The target is hemerythrin from Protostomia.

Target sequence: MVNYAVPEPYRWETSFMVFYERLDDEHKGLFQSLFSIGTNRDSKAALKKCQDLMVGHFNYEQGIMSRANYSGFKEHKEIHDGFIAHLSKLTTPVSDEEVFYCKNWLAQHIKNIDFAYRGKL

Starting minibinder sequence: QRSNEAVFSSMVQENGPEKLLKMFEKSPKKFLKEFKKRFKKRFGEPSDSDEEIMAFVKKNMPQVKEMLQ

Here is the predicted structure of the unmutated complex.
Amino acid sequence: MVNYAVPEPYRWETSFMVFYERLDDEHKGLFQSLFSIGTNRDSKAALKKCQDLMVGHFNYEQGIMSRANYSGFKEHKEIHDGFIAHLSKLTTPVSDEEVFYCKNWLAQHIKNIDFAYRGKL
Amino acid sequence: QRSNEAVFSSMVQENGPEKLLKMFEKSPKKFLKEFKKRFKKRFGEPSDSDEEIMAFVKKNMPQVKEMLQ
């Protein structure tokens, strides 16, 4: 469990690459959505979009893991379910602390958790 | 930059990390030729120079090495 840097400005960088084109594209969208809730903390639309993109991405990523019989699928899904539950409790305005928590969560999740599936899907 | 990422990722997927790394180490020039062939097929002529493409590849090859751990 490594504490990776959260990029500033907050955007996807090639250091986050998992080498699956659609997953990398979806990760870029997640970074954008978290940036948007940070700059539009009172926007219910921005929060809803972030929640929807996160659910859609987790469902797609889990589908790939399942079809590949990825051994880490169950643990990975449990982590996803936990974050979705966290996001579902957020209300606007989203506090600066919650914005940072979500930004940090995504950066750590990709590099600590997603990286394990590289080359195995 | 997105097009380079897509081409590089496809090469990692098709070859696997070990074979790709060996291809690059054995002949960077031949690796670049294959990269540009794949780029042209999907995206047309690259706008990046050979030097820029190689810089991208070298920057991201350590992540391929990590996959072998």

All structures and changes in binding described here are computed predictions, and none has been measured.

## Variant 1: E5L

Binder Glu5, in helix 1, lies against target Trp12, Thr14 and Met17 and forms a salt bridge with Lys28. The binder bearing E5L is predicted to engage the target less tightly than the starting design, which remains the incumbent. Leucine keeps Trp12 and Met17 but loses Thr14 and the salt bridge, and its added hydrophobicity apparently does not compensate.

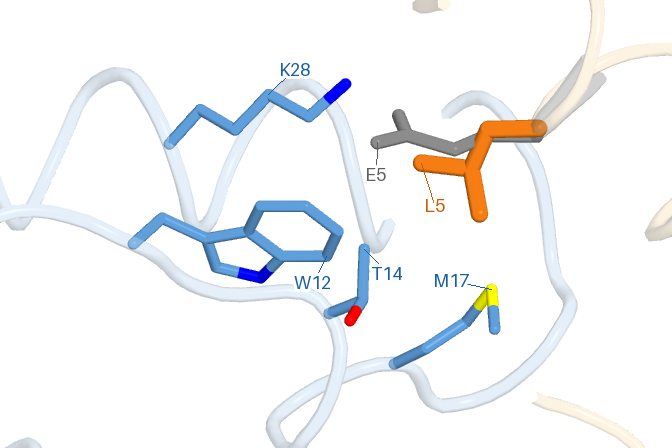
E5L with target Trp12, Thr14, Met17 and Lys28, showing the old side chain in gray, the new one in orange and target residues in blue. These views use one predicted model apiece and draw its polar contacts as dashes; only those that persist from model to model count as bonds in the text.

## Variant 2: Q63L

Binder Gln63, in helix 4, hydrogen-bonds to the backbone of target Thr14 and touches Ser15 and Phe19. The model suggests that Q63L leaves affinity higher than before, and the replacement is carried forward. Leucine gives up the hydrogen bond but stays against Ser15 and Phe19, whose aromatic ring probably prefers a nonpolar neighbor.

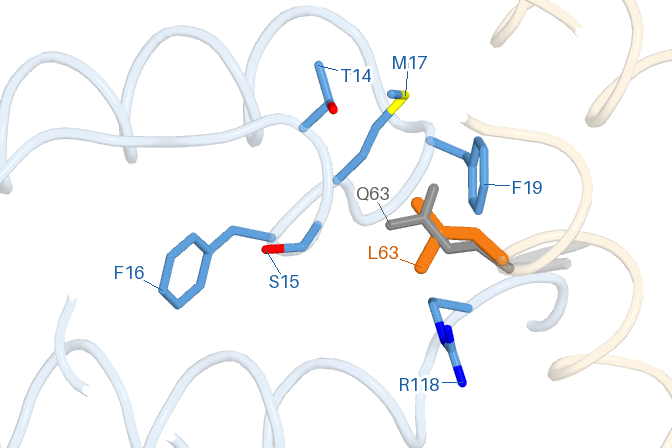
Q63L with target Thr14, Ser15, Met17 and Phe19.

## Variant 3: A6M

Binder Ala6, in helix 1, only grazes target Glu21. Predicted binding after A6M is worse than that of the incumbent. Methionine rests against Glu21 and contacts appear elsewhere, so the contacts alone do not explain the loss. Covering a carboxylate with a larger side chain may cost it favorable hydration.

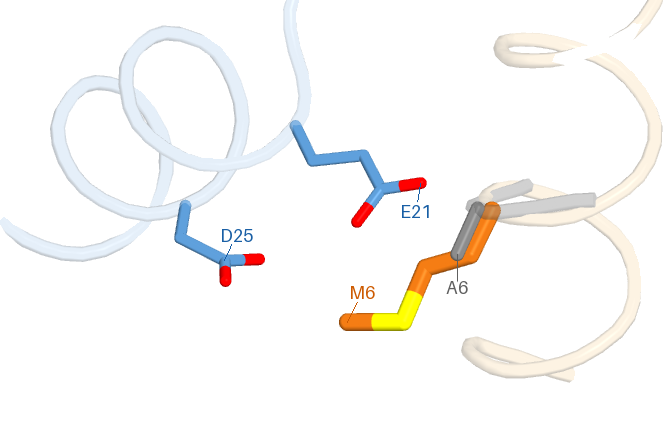
A6M with target Glu21 and Asp25.

## Variant 4: N60I

Binder Asn60, in helix 4, hydrogen-bonds to target Thr14. N60I is predicted to help binding greatly and joins Q63L in the incumbent. Isoleucine fits against target Thr14, Met17 and Phe19, while binder Glu5 exchanges its Thr14 contact for Met17. Burying this largely nonpolar patch likely outweighs the lost hydrogen bond.

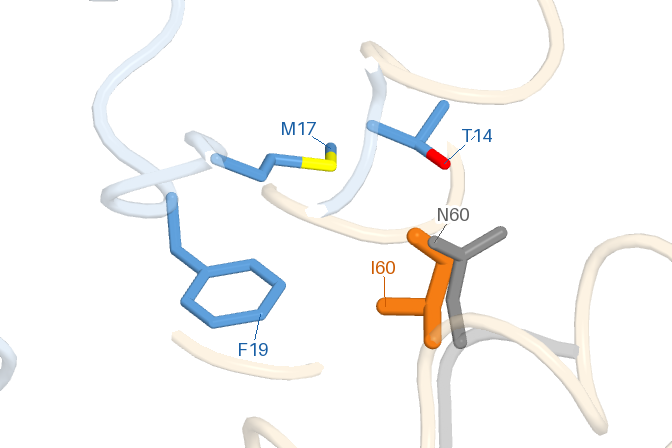
N60I with target Thr14, Met17 and Phe19.

## Variant 5: Q13F

Binder Gln13, in helix 1, hydrogen-bonds to the backbone of target Phe19 and leans on Tyr20. The computed effect of Q13F is roughly neutral for binding, and the incumbent stands. Phenylalanine loses the hydrogen bond and merely brushes Tyr20, suggesting that the glutamine's contacts bring little net benefit.

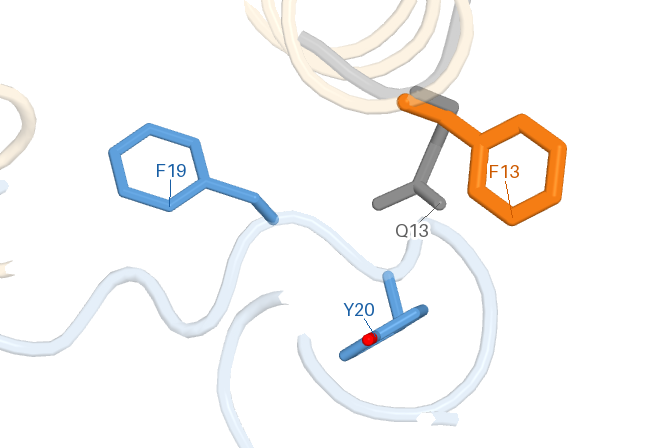
Q13F with target Phe19 and Tyr20.

## Variant 6: Q13N

Q13N shortens the same binder glutamine, which reaches the target's Phe19 backbone and Tyr20. With this replacement, the modelled complex seems more tightly bound, and the variant becomes the incumbent. Asparagine keeps the hydrogen bond but leaves Tyr20, and binder Val64 eases away from target Phe19. The shorter amide may sacrifice less flexibility in making the same bond.

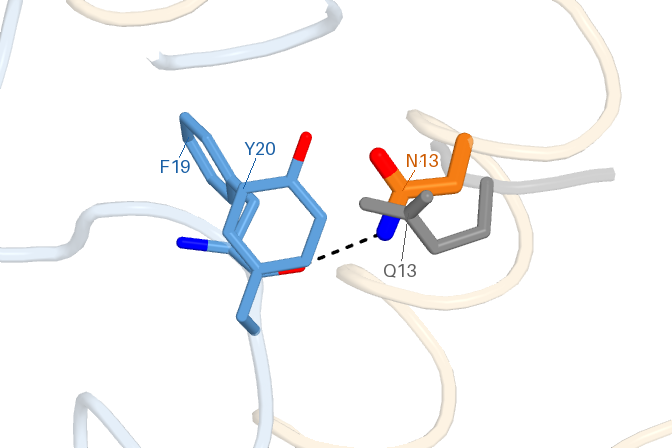
Q13N with target Phe19 and Tyr20.

## Variant 7: K59H

Binder Lys59, in helix 4, rests on target Thr14. The binder bearing K59H is expected to engage the target about as tightly as the incumbent does, so lysine stays. Histidine hydrogen-bonds to Thr14, perhaps gaining little because the bond displaces similar ones with water.

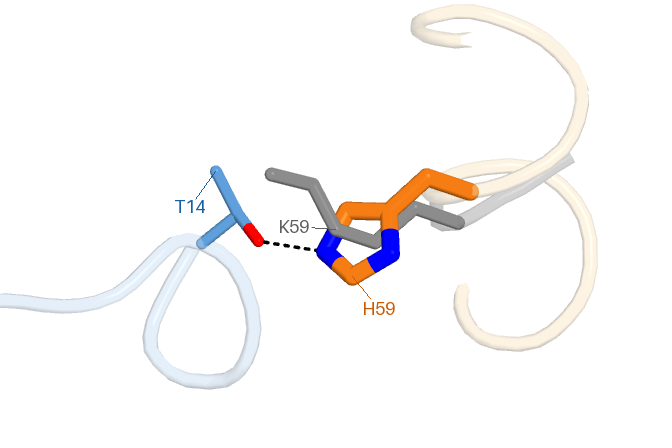
K59H with target Thr14.

## Variant 8: E5D

In the incumbent, binder Glu5 contacts target Trp12 and Met17 and pairs with Lys28. The model suggests that E5D leaves affinity far lower than before. Aspartate retains Met17 and the salt bridge but no longer reaches Trp12. Together with E5L, this implies that the position needs both the length and the charge of glutamate.

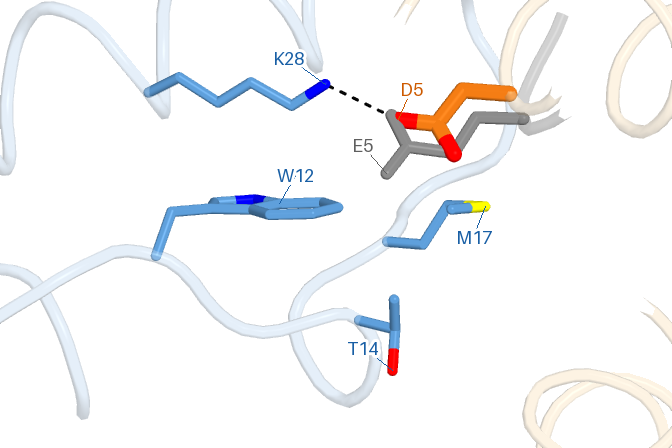
E5D with target Trp12, Thr14, Met17 and Lys28.

## Variant 9: R42E

Binder Arg42, in helix 3, forms a salt bridge with target Glu21. Computed binding after R42E is worse than that of the incumbent. The new glutamate makes no lasting contact with the target, and losing the complementary charge is the likely cause.

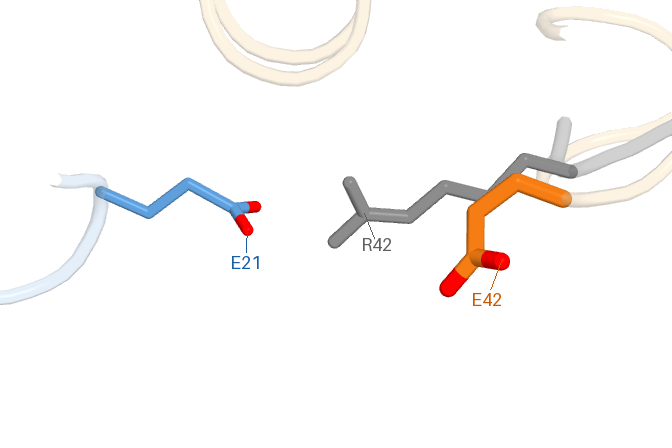
R42E with target Glu21.

## Variant 10: A6E

Binder Ala6 now sits against target Glu21. A6E is predicted to hurt binding. Glutamate still touches Glu21, bringing like charges together, and binder Ile60 loses contact with target Met17. Repulsion plausibly adds to the cost of a larger side chain here.

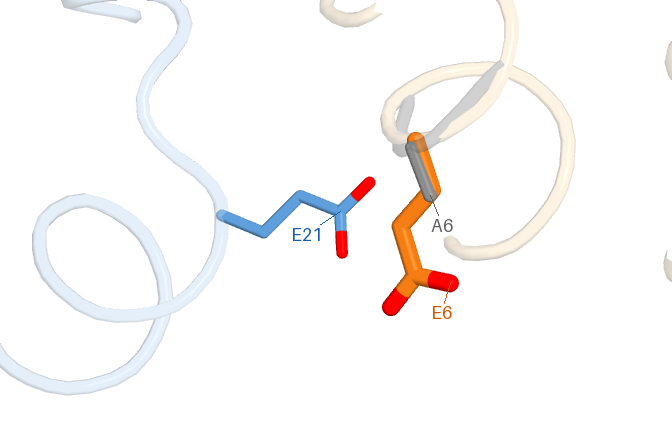
A6E with target Glu21.

## Variant 11: A6L

A6L puts a branched, uncharged side chain where binder Ala6 meets target Glu21. Its predicted effect is unfavorable for binding. Leucine keeps that contact, and binder Arg2 even gains a salt bridge to Glu21. Since methionine, glutamate and leucine all fare worse than alanine, size seems to be the shared problem.

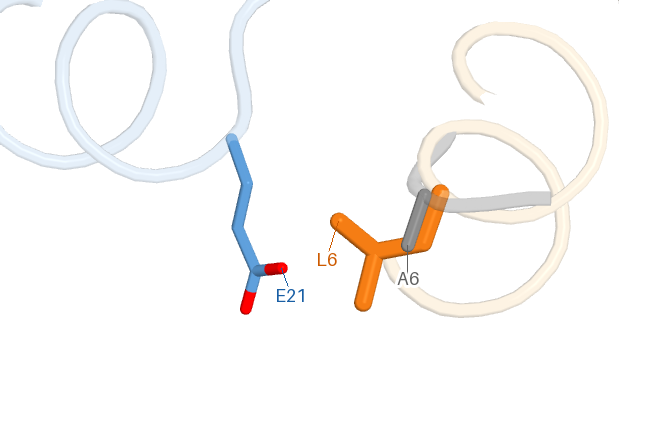
A6L with target Glu21.

## Variant 12: S9D

Binder Ser9, in helix 1, lies against target Phe19. With S9D, the modelled complex seems much more loosely bound. Aspartate touches target Phe19 and Glu21 and comes close to Asp24. Although other contacts form, binder Asn13 loses its hydrogen bond and binder Leu63 parts from target Phe115. A negative charge beside this acidic stretch probably unsettles the wider interface.

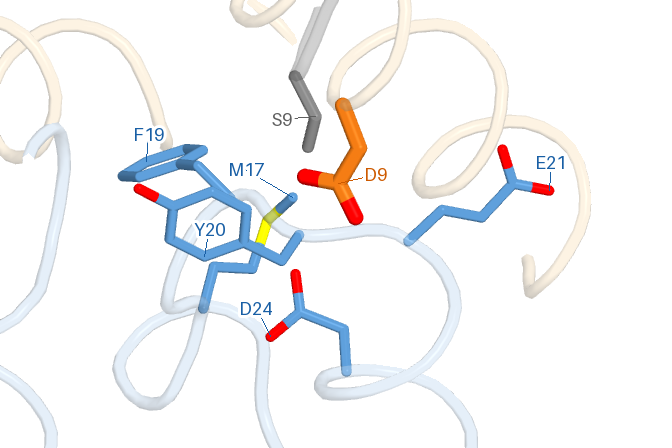
S9D with target Phe19, Glu21 and Asp24.

## Variant 13: I60Y

Binder Ile60 covers target Thr14, Met17 and Phe19. The binder bearing I60Y is predicted to engage the target far less tightly than the incumbent does. Tyrosine retains only Phe19, and binder Arg2, Glu5 and Lys59 lose target Asp25, Trp12 and Thr14, respectively. The ring appears too bulky for the space isoleucine fills and likely displaces the binder.

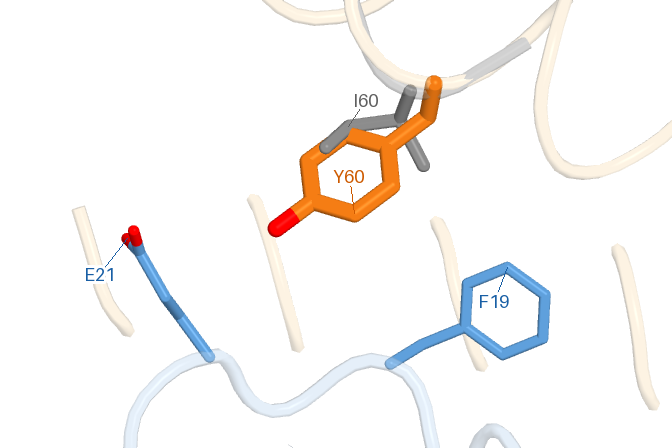
I60Y with target Phe19 and Glu21, the old binder superimposed on the new pose.

## Variant 14: V12F

Binder Val12, in helix 1, touches target Phe19. The model suggests that V12F leaves affinity about where it was, and valine is retained. Phenylalanine also contacts Phe19, but binder Met67 no longer does, so the larger side chain may simply trade one nonpolar contact for another.

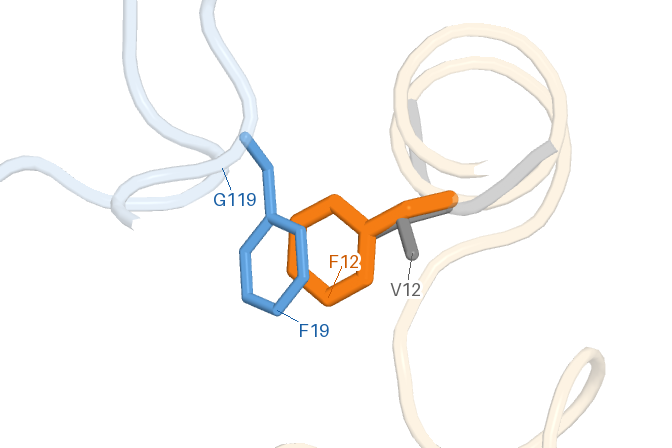
V12F with target Phe19 and Gly119.

## Variant 15: V12E

V12E introduces a charge where binder Val12 meets target Phe19. Predicted binding is far worse than that of the incumbent. The model cannot place this variant reliably on the target, so its contacts are unknown. A carboxylate is presumably a poor partner for a ring that accepts either valine or phenylalanine.

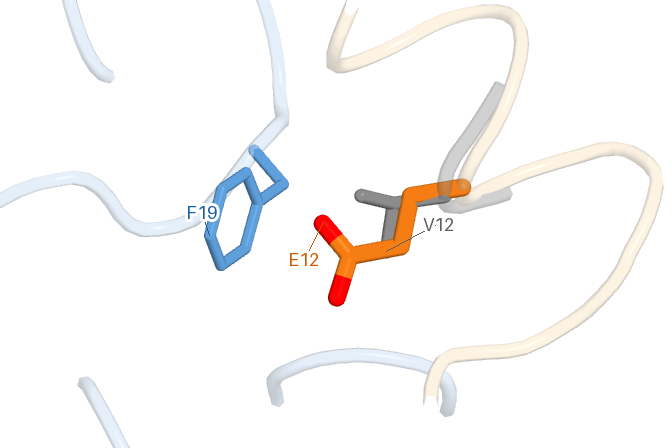
V12E with target Phe19, the variant superimposed on the earlier design's pose.

## Variant 16: V64F

Binder Val64, in helix 4, makes only marginal contact with target Phe19. V64F is predicted to hurt binding severely. Phenylalanine reaches Phe19, but binder Val12 loses its contact with that residue and binder Asn13 loses its hydrogen bond. The salt bridge from binder Arg2 to target Asp25 also breaks. The added ring seems to crowd out interactions worth more than those gained.

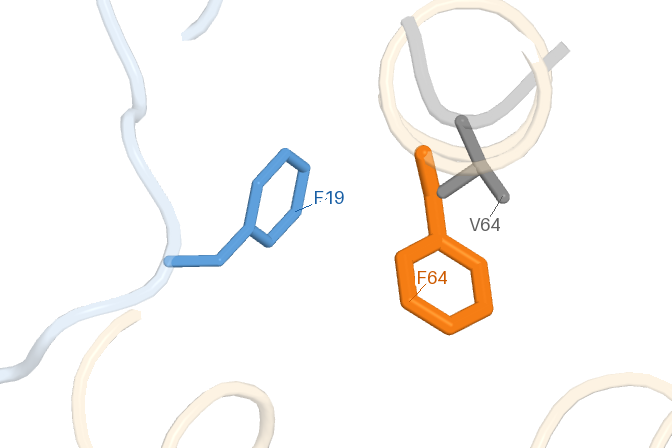
V64F with target Phe19.

## Variant 17: R2L

Binder Arg2, in helix 1, forms a salt bridge with target Asp25. The computed effect of R2L is strongly unfavorable for binding. Leucine lies against target Trp12 and Asp25 with no charge to offer, and binder Glu5 gains target Thr14 but loses its salt bridge to Lys28. These neighboring ion pairs may anchor the start of the helix together.

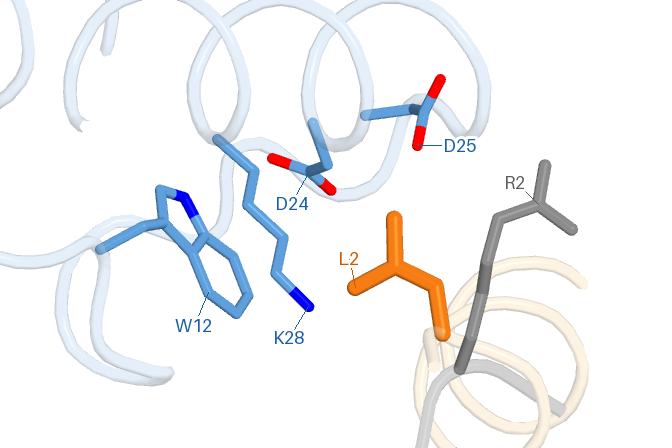
R2L with target Trp12, Asp24, Asp25 and Lys28.

## Variant 18: M67R

Binder Met67, in helix 4, rests against target Phe19 and Arg118. With M67R, the modelled complex seems far more loosely bound. Arginine leaves Phe19 and sits against the similarly charged Arg118, probably combining repulsion with the loss of a nonpolar contact.

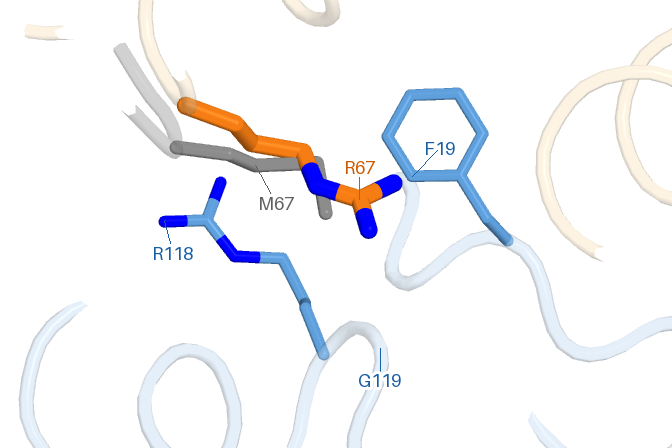
M67R with target Phe19, Arg118 and Gly119.

## Final design

The best design carries Q13N+N60I+Q63L. It is predicted to bind far better than the starting design, and its interface is modelled with confidence.

Final sequence: QRSNEAVFSSMVNENGPEKLLKMFEKSPKKFLKEFKKRFKKRFGEPSDSDEEIMAFVKKIMPLVKEMLQ

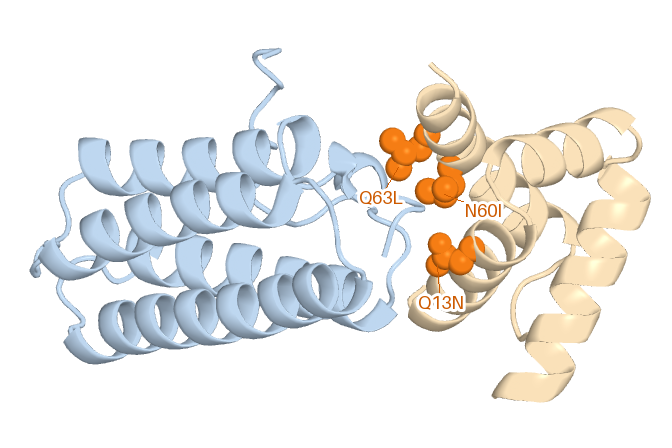
The final complex, with the target in pale blue, the binder in pale orange and the side chains that differ from the start as orange spheres.

## What the target favors

The predictions favor a nonpolar surface around target Phe19, supplied by binder Phe8, Val12, Ile60, Leu63 and Met67, although Phe8 is never varied. Branched aliphatic side chains do better than the original amides at binder positions 60 and 63, where both also reach target Met17 in the final design, and isoleucine at 60 gives the largest gain. Binder position 12 accepts valine or phenylalanine, and position 13 does best with asparagine bonded to the target's Phe19 backbone.

Around this core, the predictions favor complementary charges, with binder Arg2, Glu5 and Arg42 facing target Asp25, Lys28 and Glu21, respectively. Position 5 also appears to need enough length to reach target Trp12, while position 6 is best kept as small as alanine.

The predictions argue against acidic side chains at binder positions 6, 9 and 42, which face the target's own acids, and against glutamate at 12 or arginine at 67 in the nonpolar core. They also disfavor aromatic bulk at 60 and 64, which comes with lost contacts elsewhere in the interface.